Student: The binder covers a patch of strands and neighbouring loops on CesT, a Tir chaperone family protein from Alphaproteobacteria.

The target sequence is: MTVLTRSGSMLSRHDVNNALAAFAVRAGLEELALGPDNVTSAEFGDEGIVAICYDEAAGSLRLLSPVGQLDAFAPLSGQAAMLRAALGFNIENMCSLGLETDAGVFLLSLRIYTLDRFGDEIIDFARQSVGVANWLEEFDVEASSHAVVDPSAMQNDPATVVLKP

The starting minibinder, 64 residues long, is: GIRPVNPFPTDEEELKEFEKMSITQLLFFAFLYRLAKENSGVIDDEEFEEMMSYLSDLIKEKKQ

How do they fit together?

Tutor: All structures and binding outcomes here are computed rather than measured. The binder's opening strand pairs with the target backbone at S41, E43 and G45, while its second helix lies across a largely nonpolar surface edged by acidic residues. Each step mutates the baseline, meaning the best design so far.

Student: What happens with L35→I + A36→R, in the second helix?

Tutor: Predicted binding is about the same, so the baseline stays. Binder L35 only grazes target C53 and L64, and isoleucine makes no lasting contact. Binder R36 keeps alanine's contact with target D37 and adds a salt bridge, but binder S40 loses its contact there. These changes may offset each other.

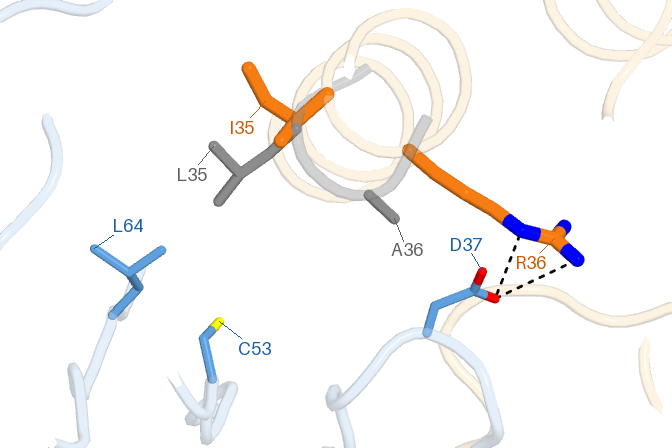
L35→I + A36→R beside target D37, C53 and L64, with old side chains gray, new ones orange and target residues blue. In every panel, a dashed line is a polar contact in that particular model; the description keeps to bonds found in a majority of the models.

Student: And F28→M, in the same helix?

Tutor: It is predicted to bind far worse. Binder F28 nestles among target I49, A51, L64, S65, P66 and L107, and with methionine the binder cannot be placed reliably. Methionine is also nonpolar, but its flexible chain probably cannot fill that space as a broad ring does.

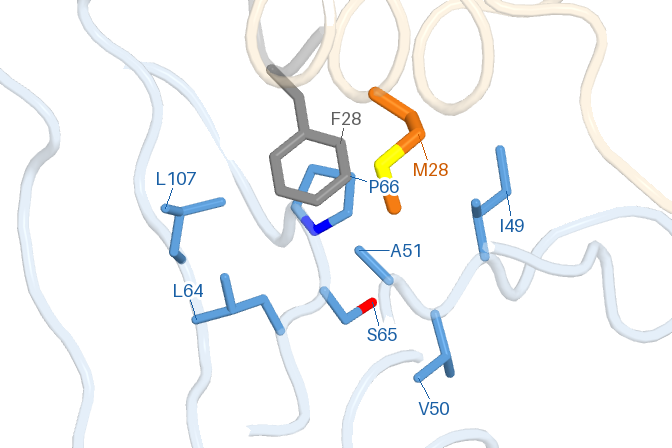
F28→M among target I49, A51, L64, P66 and L107.

Student: What about L32→D, a turn further along?

Tutor: Predicted binding is much weaker. Binder L32 rests against target A51, whereas the mutant has no dependable bound arrangement. Burying a charge against a nonpolar surface is a likely cost.

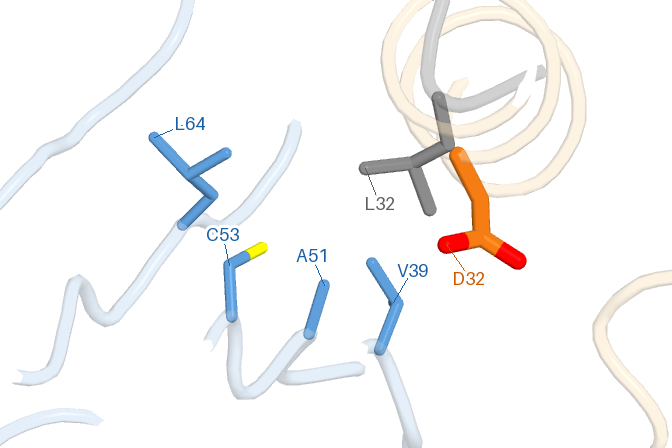
L32→D near target V39, A51, C53 and L64.

Student: How does L32→W fare?

Tutor: It is expected to hurt badly too. No trustworthy fit emerges to replace leucine's contact with target A51. Tryptophan may be too bulky, so this mutation and the aspartate together suggest that both size and nonpolar character matter.

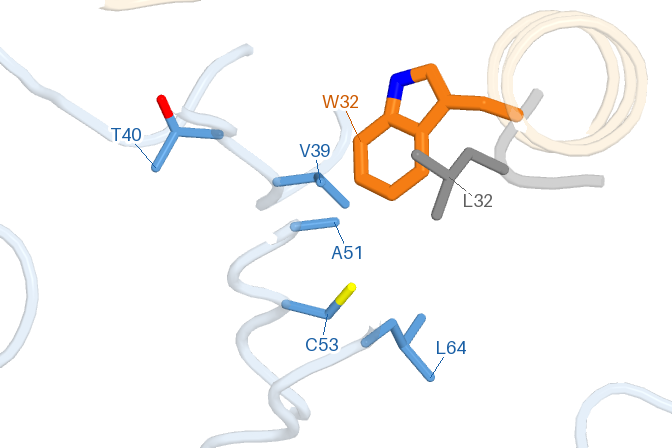
L32→W near target V39, T40, A51, C53 and L64.

Student: What does R34→Y do on that helix?

Tutor: The mutant is predicted to bind worse. Binder R34 brushes target E100 and D102, while tyrosine finds no stable partner. Even a loosely placed positive charge may be useful beside those acids.

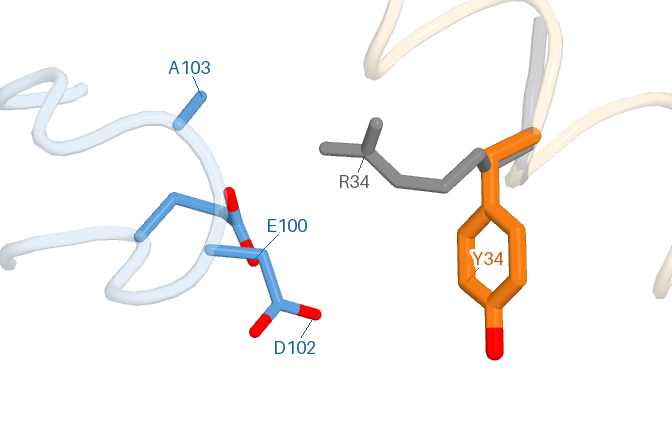
R34→Y beside target E100, D102 and A103.

Student: And L35→R + A36→E?

Tutor: This pair is predicted to bind better and becomes the baseline. Binder R35 lies against target C53, which leucine only skimmed, perhaps thanks to its longer reach. Binder E36 still touches target D37, despite their like charges.

Elsewhere, binder T24 trades packing against target Q69 for P66, binder Q25 hydrogen-bonds to the backbone of target E47, and binder R34 settles against target D102. Binder P7 and S40 lose contact with target T40 and D37, respectively. Neither mutation can be credited alone.

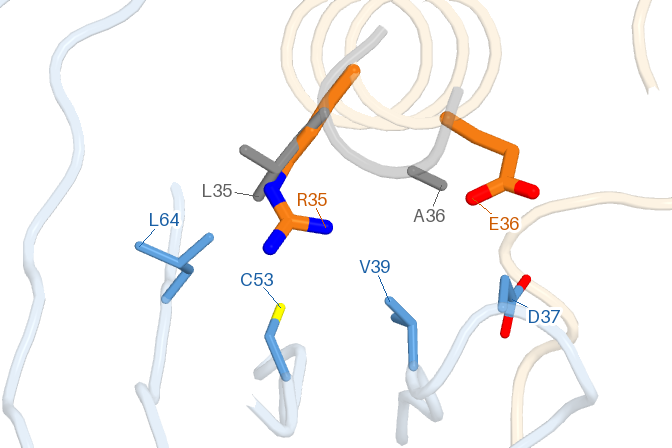
L35→R + A36→E beside target D37, V39, C53 and L64.

Student: From that baseline, what about G1→M + L27→E?

Tutor: Predicted binding is weaker. The binder's first residue keeps its backbone hydrogen bond to target G45. In the second helix, binder L27 leans on target Q69, A103 and V105, which glutamate hardly reaches, and binder R34 loses its packing and salt bridge with target D102. A charge may suit leucine's mostly nonpolar site poorly, though this step does not separate the mutations.

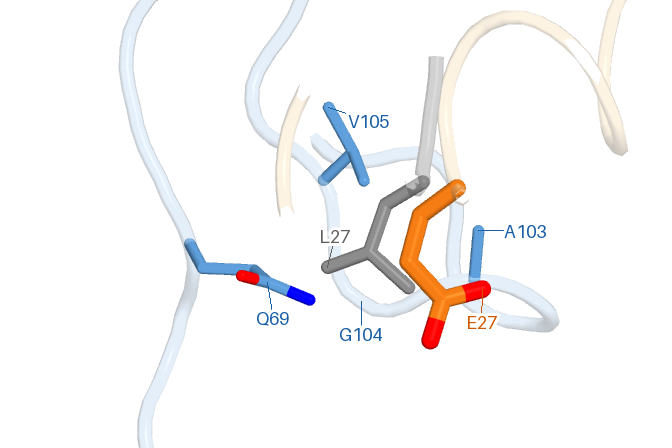
L27→E beside target Q69, A103 and V105.

Student: What comes of K60→E, in the third helix?

Tutor: Predicted binding is essentially unchanged, and the mutation is not kept. Neither side chain holds a contact with the target, which probably explains why reversing the charge matters little.

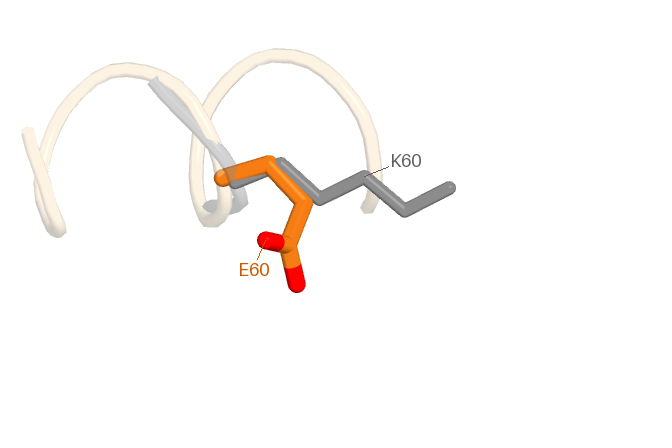
K60→E, with no target residue near enough to draw.

Student: How about F8→V + T24→D?

Tutor: The pair is expected to hurt greatly. Binder F8, in the loop after the strand, covers target D37 and V39. Binder T24, in the second helix, touches target P66 and G68 and hydrogen-bonds to Q69. The mutant has no reliable placement. Losing the ring, adding a charge at a close contact, or both could be responsible.

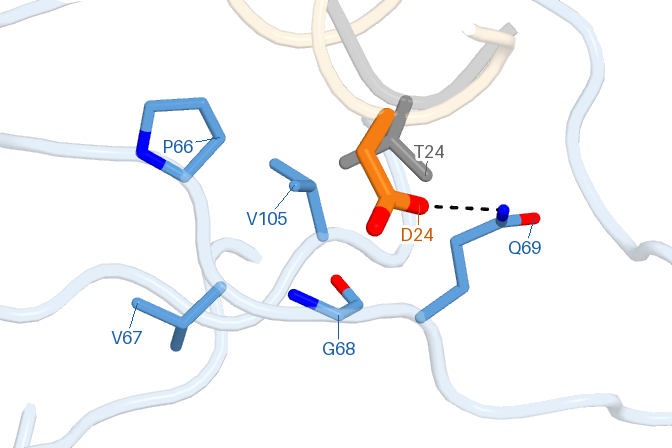
T24→D beside target P66, G68 and Q69.

Student: What happens with F28→Q?

Tutor: It is predicted to bind far worse, with no convincing bound structure. Glutamine's polar amide probably finds too few hydrogen-bond partners around target I49, L64 and L107, where the ring sits.

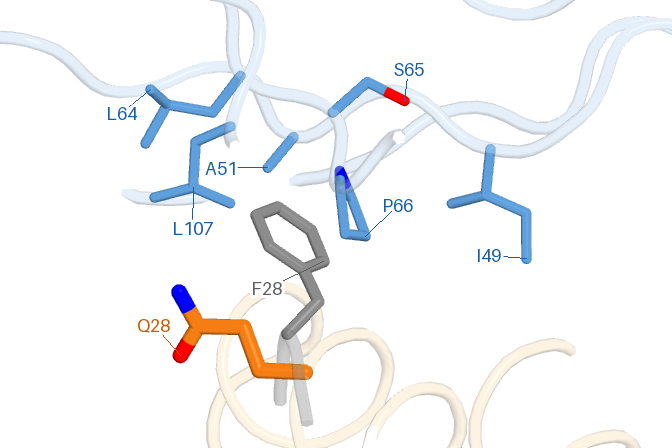
F28→Q among target I49, A51, L64, P66 and L107.

Student: And F8→D + Q25→S?

Tutor: Predicted binding is much weaker, and the binder's position becomes uncertain. Aspartate would replace a ring with a negative charge beside target D37. Serine may be too short to reach target I49 and the E47 backbone as binder Q25 does. Both steps that remove binder F8 fare badly, but each includes another mutation.

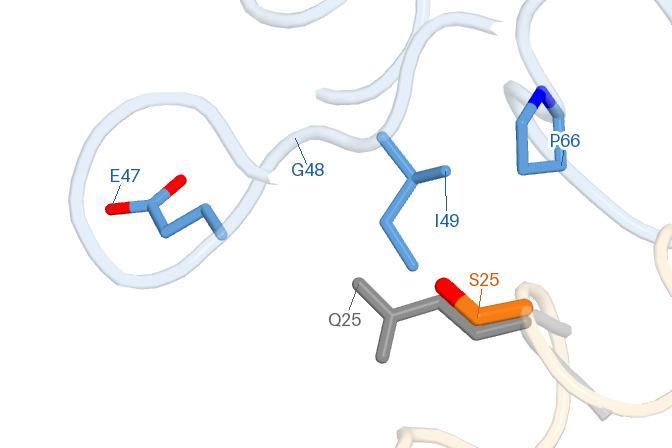
Q25→S near target E47, I49 and P66, with the variant laid onto the earlier design's pose.

Student: What does F28→M do on the current baseline?

Tutor: Again it is predicted to bind far worse. The ring's fit between target I49, P66 and L107 gives way to an uncertain arrangement, so the changes at binder positions 35 and 36 do not compensate.

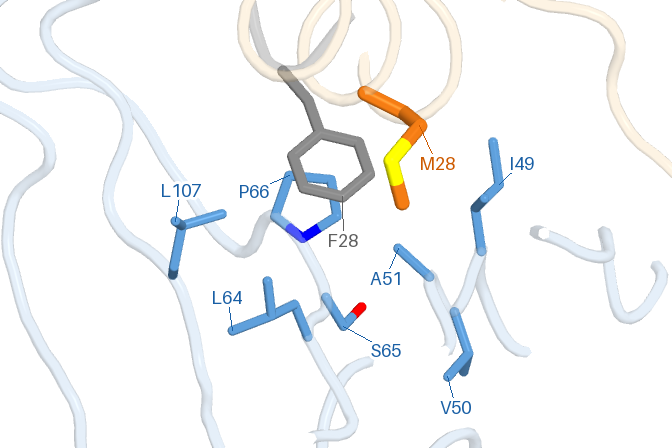
F28→M surrounded by target I49, A51, L64, P66 and L107.

Student: What about P4→L, in the binder's strand?

Tutor: That is expected to hurt. Proline tucks against target L29 and L32, whereas leucine only skims them and nearby residues. Although binder R3 gains packing against target E43, the compact, rigid proline seems to fit this spot better.

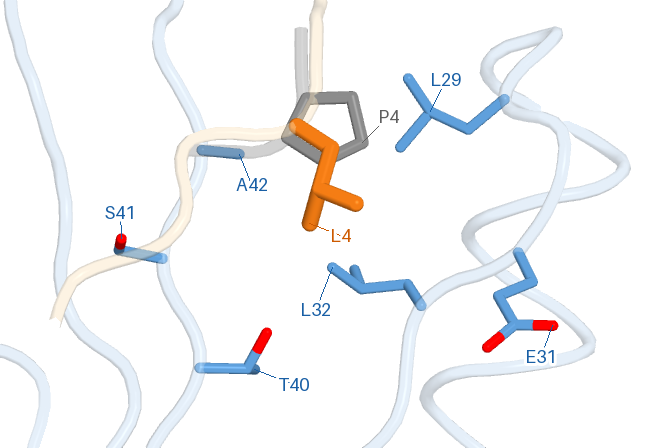
P4→L near target L29, E31, L32 and S41.

Student: How does F28→Q + F31→T turn out?

Tutor: Predicted binding is far weaker, with no dependable placement. Besides the F28 ring, the binder gives up F31, which lies against target E100 and L107 a helical turn away. F28→Q is already very damaging alone, so threonine's effect remains unknown.

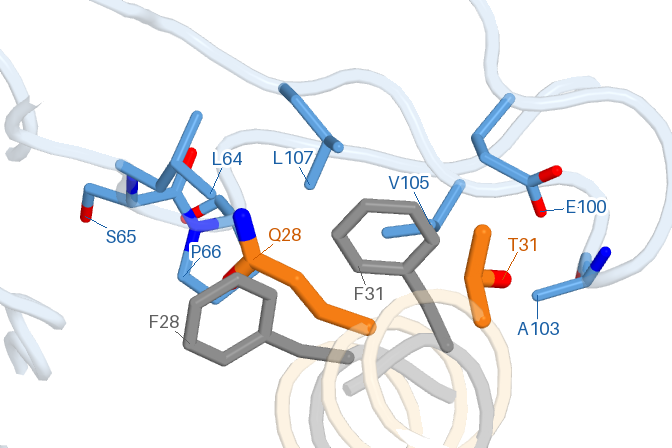
F28→Q + F31→T near target L64, P66, E100 and L107, with the variant laid onto the earlier design's pose.

Student: And M21→F, in the loop before the second helix?

Tutor: Predicted binding is stronger, and this becomes the baseline. Binder M21 touches target I49, and phenylalanine keeps that contact while also reaching target E43. Its flat ring plausibly covers more surface, including the carbon portion of the glutamate. The gain comes despite binder Q25 losing its hydrogen bond to target E47.

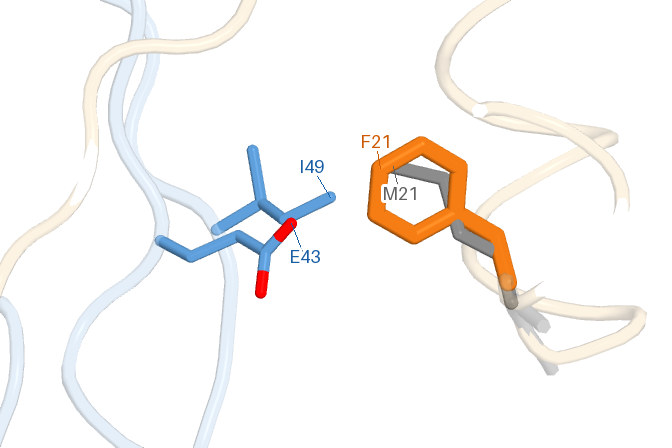
M21→F beside target E43 and I49.

Student: What about D11→P + L15→M, in the first helix and the loop leading into it?

Tutor: The pair is predicted to bind far worse. Neither loop position 11 nor helix position 15 holds a target contact before or after, so their own contacts don't explain it. However, binder P4 loses target L32, binder V5 loses a hydrogen bond to target S41, and binder F8 loses target D37. A change in the binder's own shape may shift that segment.

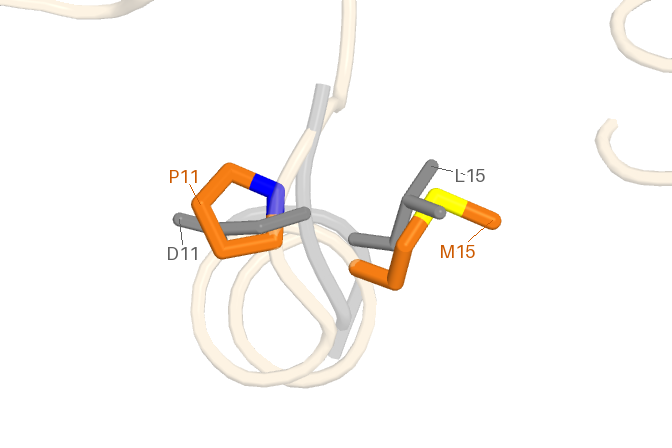
D11→P + L15→M, with the old binder laid onto the new pose and no target residue near enough to draw.

Student: Where does that leave the design?

Tutor: The best overall carries L35→R + A36→E + M21→F. It is predicted to bind better than the start, with a confidently modelled interface.

Its sequence is: GIRPVNPFPTDEEELKEFEKFSITQLLFFAFLYRREKENSGVIDDEEFEEMMSYLSDLIKEKKQ

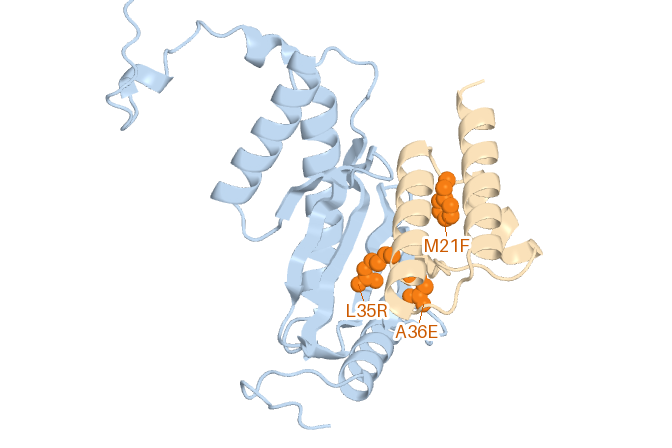
The final complex, with the target pale blue, the binder pale orange and the side chains of M21→F, L35→R and A36→E as orange spheres.

Student: What does this target want from a binder?

Tutor: The predictions favor a strand paired with target S41 and E43, with a compact proline at binder position 4, and a helix covering the nonpolar patch. That helix does best with aromatic F28 and medium-sized, nonpolar L32. Around them, the predictions favor a ring at binder position 21, a positive charge at 34 facing target D102, and R35 with E36 as a pair. Binder F8, L27 and F31 add nonpolar packing, and polar T24 and Q25 also touch the target, though their evidence comes only from combined mutations.

The predictions argue against flexible or polar replacements at binder position 28, acidic or oversized ones at 32, and assuming that residues outside the interface are always free to change.